The target is ferredoxin from a Thermoproteota archaeon.

Target sequence: MVRAIIPDPERCVFCFECALACSHRMEGMFSPARSRVRVLEAREGHGIPVVCVQCPDRPCVEACPTGALSADGGVVRVDPELCVGCGSCHEACPAGAVWVLEGLAVKCEVCEDPPCVRICPTGALRVEDAPDEVRRAALDGLTRLLGGRKPA

Starting binder sequence: DKRELIEKLEEIIEKVENDDDVDLIEAVDEVIELLDEHKVSPKLKKVLEILDQRFRKEDGKDGDPNSEFDRELLIVKLIWIIEDLKQKIQ

Co-folded model of the target and the binder:
Amino acid sequence: MVRAIIPDPERCVFCFECALACSHRMEGMFSPARSRVRVLEAREGHGIPVVCVQCPDRPCVEACPTGALSADGGVVRVDPELCVGCGSCHEACPAGAVWVLEGLAVKCEVCEDPPCVRICPTGALRVEDAPDEVRRAALDGLTRLLGGRKPA
Amino acid sequence: DKRELIEKLEEIIEKVENDDDVDLIEAVDEVIELLDEHKVSPKLKKVLEILDQRFRKEDGKDGDPNSEFDRELLIVKLIWIIEDLKQKIQ
Repeated sequence: MVRAIIPDPERCVFCFECALACSHRMEGMFSPARSRVRVLEAREGHGIPVVCVQCPDRPCVEACPTGALSADGGVVRVDPELCVGCGSCHEACPAGAVWVLEGLAVKCEVCEDPPCVRICPTGALRVEDAPDEVRRAALDGLTRLLGGRKPA
Repeated sequence: DKRELIEKLEEIIEKVENDDDVDLIEAVDEVIELLDEHKVSPKLKKVLEILDQRFRKEDGKDGDPNSEFDRELLIVKLIWIIEDLKQKIQ
């Protein structure tokens, strides 16, 4: 069981409130580009809330050349002292749920009382302790909807 | 026409920014009415209706309907609507 934010894109209404709340918590400002949850358009006003689901395979950890990304109780965290901003983690993540922001890799690290979950009007994001199969299925669902796209 | 809508939305933003006593529920309702009058996308209207419903729930439960977080969030959403409208004028 690993604590993770689990998206349900079928419920997403493409309102971006999750990204606004996340960037406000993490960066002190409303900026979707700085949010650890990114929302891409699926079709005609439906969204895909792309967030790291703490997948069991952890290709981002394997790709990191400095060890900046590592698992802590199953949650992958970024050590800013070790990160060199190379972007290997973004390329390795099938959903692009980790990327480089101003020279540092950033991703969802499942904050306390996640504002993205609290603010979502339709329940398109949940925080839960989830088994490997649930987190793997969540990632597969995101990548299928993305069709090869990744958040920029 | 869409320029008139943009100007009215900018007036609402200024009012929300400059007057701490502005009722956010009334402001969102005004925006929804403006979008209806100008026949703007039903999707944008639906997003604002969901926001309106959240503001009304907070008003009934917390007794503080006009949090600074919600004021700033509304302003950002209005700016996005304006920017979307400006792109469609081209």

All structures and outcomes described here are computed predictions, and none has been tested in the laboratory.

The first variant makes two swaps in the binder, Val47 to Gln in the third helix and Leu73 to Met in the fourth. Val47 rests against Cys15 in a target loop, while Leu73 lies on Glu17 and Leu20 in a target helix. Predicted affinity is much higher than for the starting design, and this variant becomes the baseline.

Gln47 keeps the Cys15 contact and adds a hydrogen bond to the backbone of the target's Phe14, something valine's hydrocarbon side chain cannot do. Met73 keeps leucine's partners and also reaches the target's Phe30 and Ile119, as suits a longer, more flexible nonpolar chain. Elsewhere, binder Ile50 gains contact with Cys15, binder Lys43 leaves the target's Gly45, and binder Lys77 no longer lies against Glu17. Both swaps plausibly help, but because they come together, neither can be given the credit.

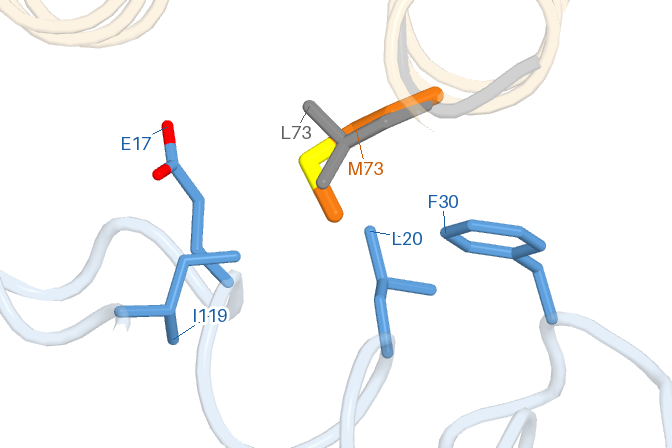
Leu73 to Met beside the target's Glu17, Leu20, Phe30 and Ile119, with the old side chain in gray, the new one in orange and target residues in blue. The close-ups each come from a single predicted structure, whose polar contacts are dashed; the description keeps to bonds found in a majority of the models.

Next comes Glu72 to Gly, in the binder's fourth helix, where the glutamate leans on the target's Phe30. The variant scores above the baseline and replaces it. Gly72 only grazes Phe30, so the gain comes with less contact at this position. Glycine usually costs a helix some stability, but here it may relieve crowding, or spare a charged group from sitting against a nonpolar ring.

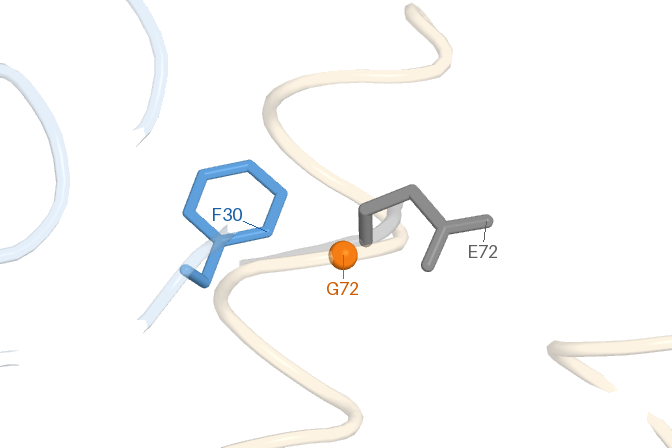
Glu72 to Gly, shown with the target's Phe30.

One turn along the same helix, the swap is Val76 to Gly. The valine sits against the target's Leu20 and Phe30. This time predicted affinity is much lower, and the valine stays. Gly76 hardly reaches either residue, and the changes spread: binder Phe69 loses the target's Ile119 and binder Trp80 loses Leu20, while binder Lys43 and Lys77 pick up Phe14 and Leu20, respectively. Valine probably fills a hydrophobic space that glycine leaves empty, and a second glycine may also loosen the helix.

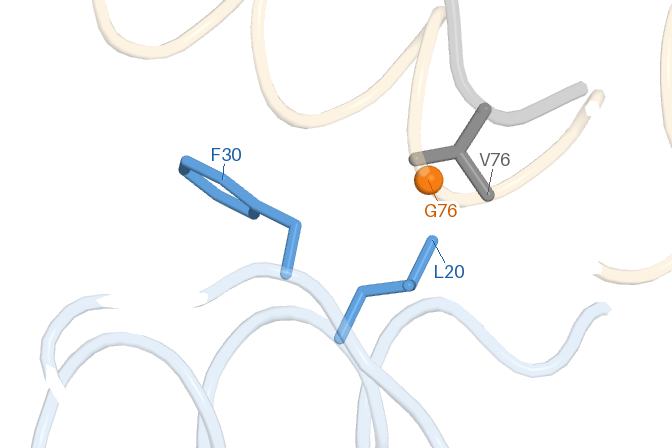
Val76 to Gly, shown with the target's Leu20 and Phe30.

The binder's Trp80, farther along the fourth helix, covers the target's Phe16, Leu20 and Pro32. A variant with Trp80 to Thr scores far below the baseline and is dropped. Thr80 makes no lasting contact with the target, and a new contact between binder Lys43 and target Phe14 does not make up for it. The likely reason is that this nonpolar patch needs a broad side chain, and threonine is too short and too polar to replace the indole ring.

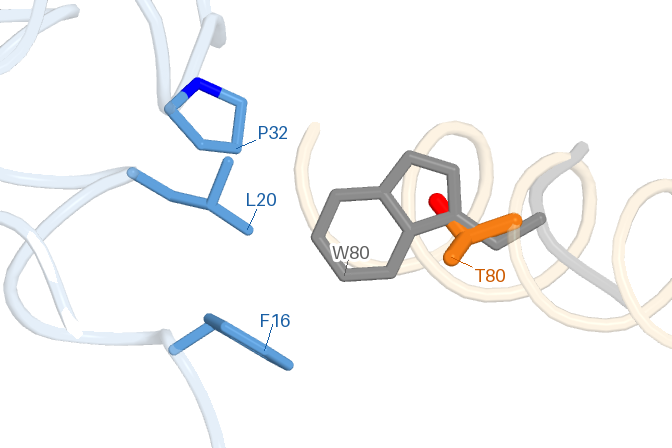
Trp80 to Thr, shown with the target's Phe16, Leu20 and Pro32.

Pro42 to Lys changes a residue in the binder's third helix that has no consistent contact with the target. Predicted affinity is lower, so the proline is kept. Lys42 does not engage the target either, although binder Ile50 loses Cys15 and binder Lys77 regains Glu17. The contacts do not clearly explain the result. Proline may help set the start of this helix, and with it the placement of the residues that follow.

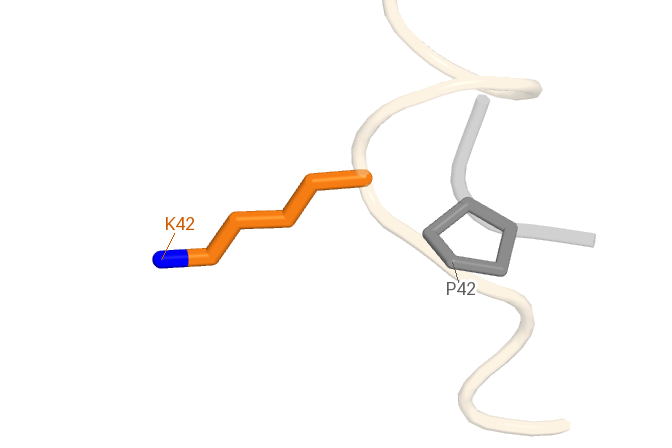
Pro42 to Lys, with no target residue close enough to be drawn.

The binder's Lys77 donates a hydrogen bond to the backbone of the target's Cys15. With Lys77 to Leu, the design scores far below the baseline, which stands. The variant cannot be placed on the target with confidence, so there are no new contacts to interpret. Leucine has no side-chain donor, and the loss suggests that the bond to this loop helps fix the binder's position.

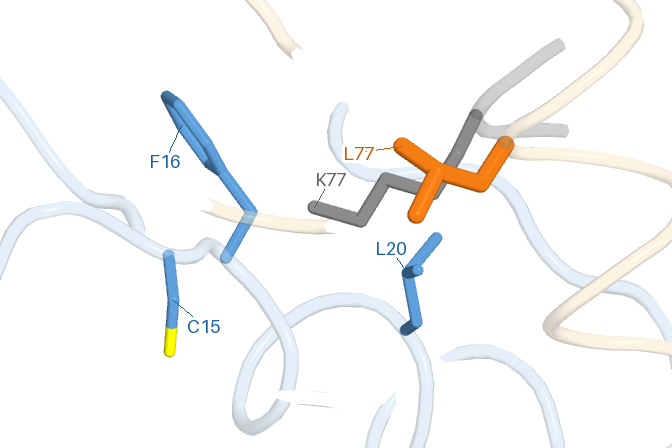
Lys77 to Leu, shown with the target's Cys15, Phe16 and Leu20.

Phe69 to Arg alters the early part of the binder's fourth helix, where the phenyl ring nestles among the target's Ala21, His24, Phe30 and Ile119. The swap brings a much lower predicted affinity and is not retained. No reliable bound arrangement emerges. This largely nonpolar pocket seems well matched to a flat aromatic ring, whereas arginine would bring a charge that is costly to shield from water.

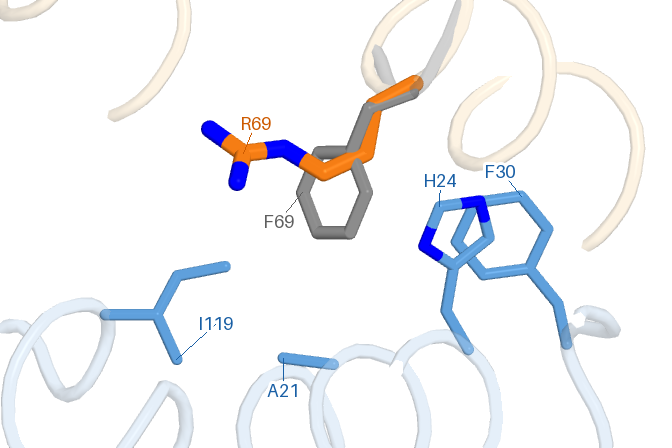
Phe69 to Arg, with the variant laid onto the earlier design's pose beside the target's Ala21, His24, Phe30 and Ile119.

Binder position 72 is varied again with Gly72 to Leu. The baseline's glycine only brushes the target's Phe30. The variant scores far below the baseline, and its placement on the target is uncertain, so glycine stays. Leucine might seem a natural partner for an aromatic ring, yet both it and glutamate fare worse than glycine. Lack of room would explain both results better than charge alone, with branched leucine probably the harder one to accommodate.

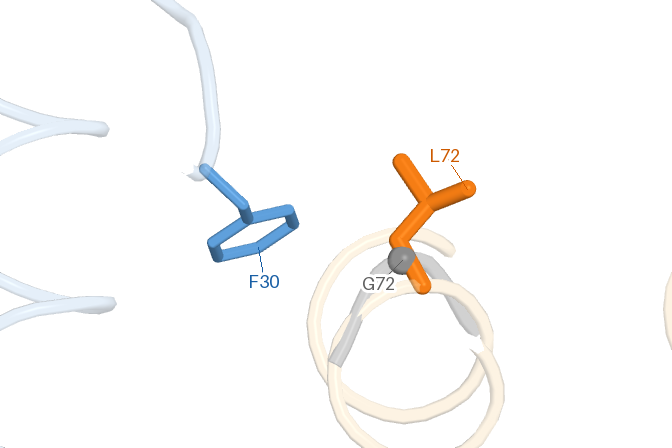
Gly72 to Leu, shown with the target's Phe30.

In the binder's third helix, Leu51 makes only glancing contact with the target's Glu17. Swapping Leu51 to His gives a much lower predicted affinity, and the baseline is unchanged. The prediction does not settle on a trustworthy complex. So light a contact does little to explain so large a loss. Leucine may support the binder's own packing next to the interface, a job that a polar ring would do poorly.

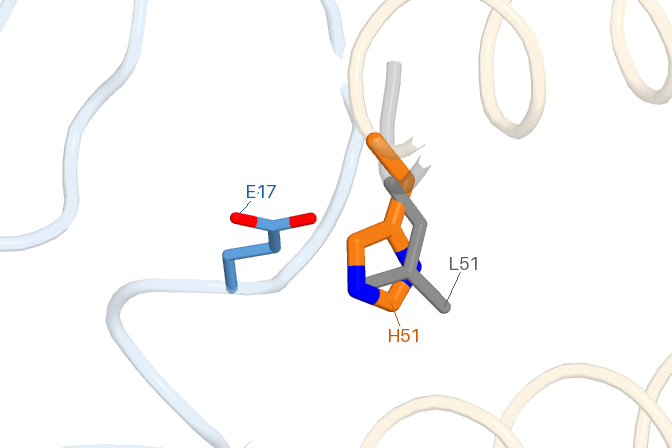
Leu51 to His, shown with the target's Glu17.

Another variant changes the same leucine, on the fringe of the target's Glu17, with Leu51 to Arg. It too scores far below the baseline and is set aside, again without a dependable binding geometry. Arginine could in principle pair with glutamate, but the binder's Arg54 already does so, and a second positive charge may crowd it. Since histidine also fares badly, the simpler inference is that position 51 needs a nonpolar side chain of about leucine's shape.

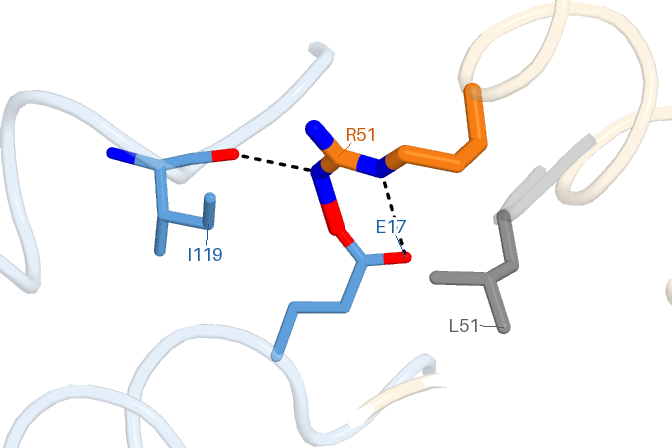
Leu51 to Arg, shown with the target's Glu17 and Ile119.

The next swap is Met73 to Phe, at the binder residue that spans the target's Glu17, Leu20, Phe30 and Ile119. Predicted affinity is much lower, and methionine remains. Phe73 still meets Glu17, Leu20 and Phe30 but loses Ile119. Binder Ile50 also slips off Cys15, while binder Lys43 gains Phe14. Hydrophobicity alone is evidently not enough here. Methionine can probably bend to follow the surface, whereas a rigid ring may nudge the binder out of register.

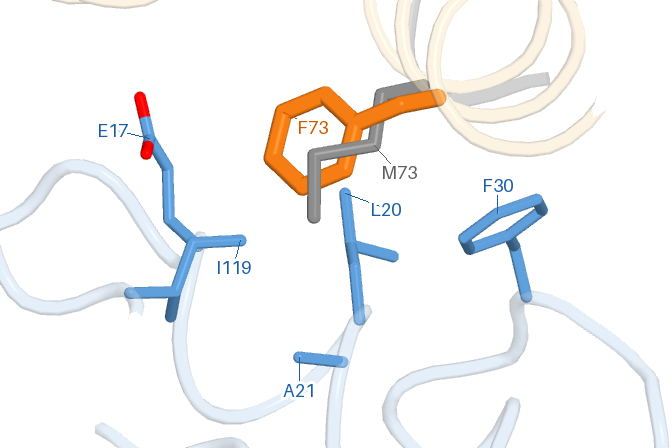
Met73 to Phe, shown with the target's Glu17, Leu20, Ala21, Phe30 and Ile119.

The binder's Arg54 forms a salt bridge with the target's Glu17 and lies along Ile119. Arg54 to Lys, which keeps the positive charge, scores far below the baseline and is discarded. Where this variant would sit on the target is unclear. Arginine reaches farther than lysine, and its flat guanidinium group can both share hydrogen bonds with a carboxylate and rest on a nonpolar neighbour. That geometry probably matters as well as the charge.

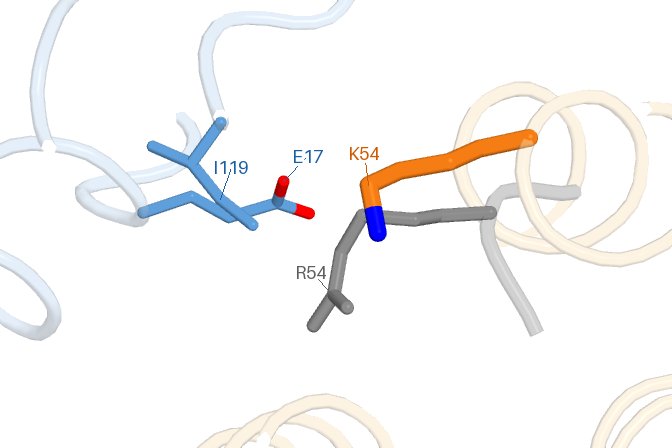
Arg54 to Lys, shown with the target's Glu17 and Ile119.

Two binder swaps now come together, Phe69 to Asn and Trp80 to His. Phe69 occupies the target pocket of Ala21, His24, Phe30 and Ile119, and Trp80 lies over Phe16, Leu20 and Pro32. Predicted affinity for the pair is much lower, and neither is carried forward. No credible complex is predicted. Each swap puts a smaller, more polar group on a mostly nonpolar surface. The loss cannot be divided between them, though it agrees with the earlier single swaps at both positions.

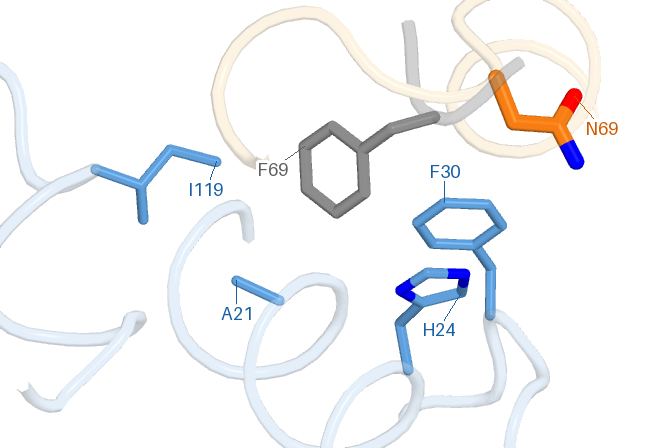
Phe69 to Asn, shown with the target's Ala21, His24, Phe30 and Ile119.

Trp80 to Ile revisits the binder's contact with the target's Phe16, Leu20 and Pro32. The variant scores below the baseline, though by less than the threonine variant, and tryptophan is kept. Ile80 holds on to Pro32 but no longer reaches Phe16 or Leu20. Taken together, the results suggest that nonpolar character preserves part of the interaction, while covering the whole patch takes a large ring.

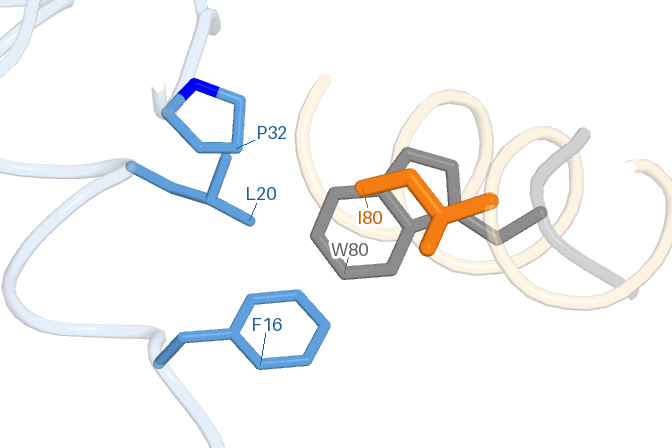
Trp80 to Ile, shown with the target's Phe16, Leu20 and Pro32.

Asp70 to Asn removes a negative charge from the binder's fourth helix, at a residue with no persistent target contact. Predicted affinity is higher, and the variant becomes the baseline. Asn70 also stays clear of the target, so direct contacts do not account for the gain. The neutral amide might ease longer-range repulsion from acidic target residues such as Glu17, or it might act within the binder itself.

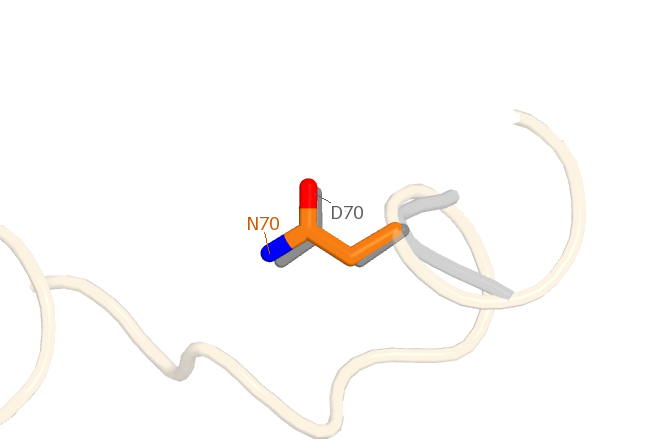
Asp70 to Asn, with no target residue near enough to be drawn.

This design is the best overall. It carries Val47 to Gln, Asp70 to Asn, Glu72 to Gly and Leu73 to Met, its predicted affinity is much higher than that of the starting design, and its interface is modelled with confidence.

Final binder sequence: DKRELIEKLEEIIEKVENDDDVDLIEAVDEVIELLDEHKVSPKLKKQLEILDQRFRKEDGKDGDPNSEFNRGMLIVKLIWIIEDLKQKIQ

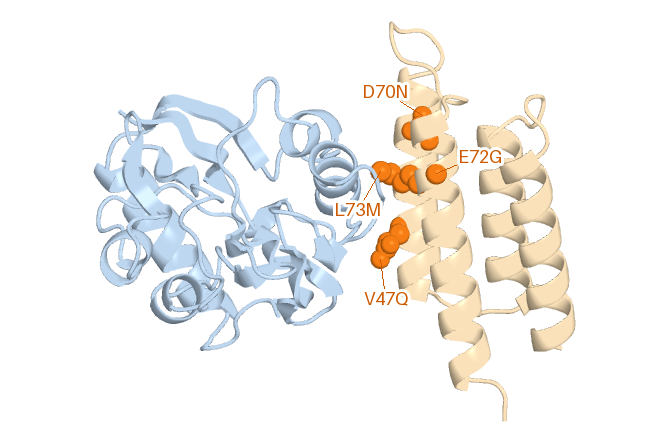
The whole final complex, with the target in pale blue, the binder in pale orange and the side chains that differ from the start as orange spheres.

For this target, the predictions favor a binder that lays a well-fitted hydrophobic helix face over Leu20, Phe30 and their neighbours. On the binder, that means an aromatic ring at 69 for the pocket by the target's Ala21, His24 and Ile119, flexible methionine rather than phenylalanine at 73, valine at 76 against Phe30, and tryptophan at 80 across Phe16, Leu20 and Pro32. Position 72 does best with glycine.

The favored polar contacts are specific: binder Arg54 paired with the target's Glu17, and binder Lys77 bonded to the backbone of Cys15. The best model also has binder Gln47 bonded to the backbone of Phe14, Lys43 paired with the target's Glu41, and Ile50 resting on the target's Val13, Cys15 and Pro121, although none of these is tested alone. Away from close contact, the predictions prefer proline at binder position 42, leucine at 51 and neutral asparagine at 70. They argue against shrinking the hydrophobic anchors or making them polar, adding bulk at 72, removing the donor at 77, and treating lysine as a substitute for arginine at 54.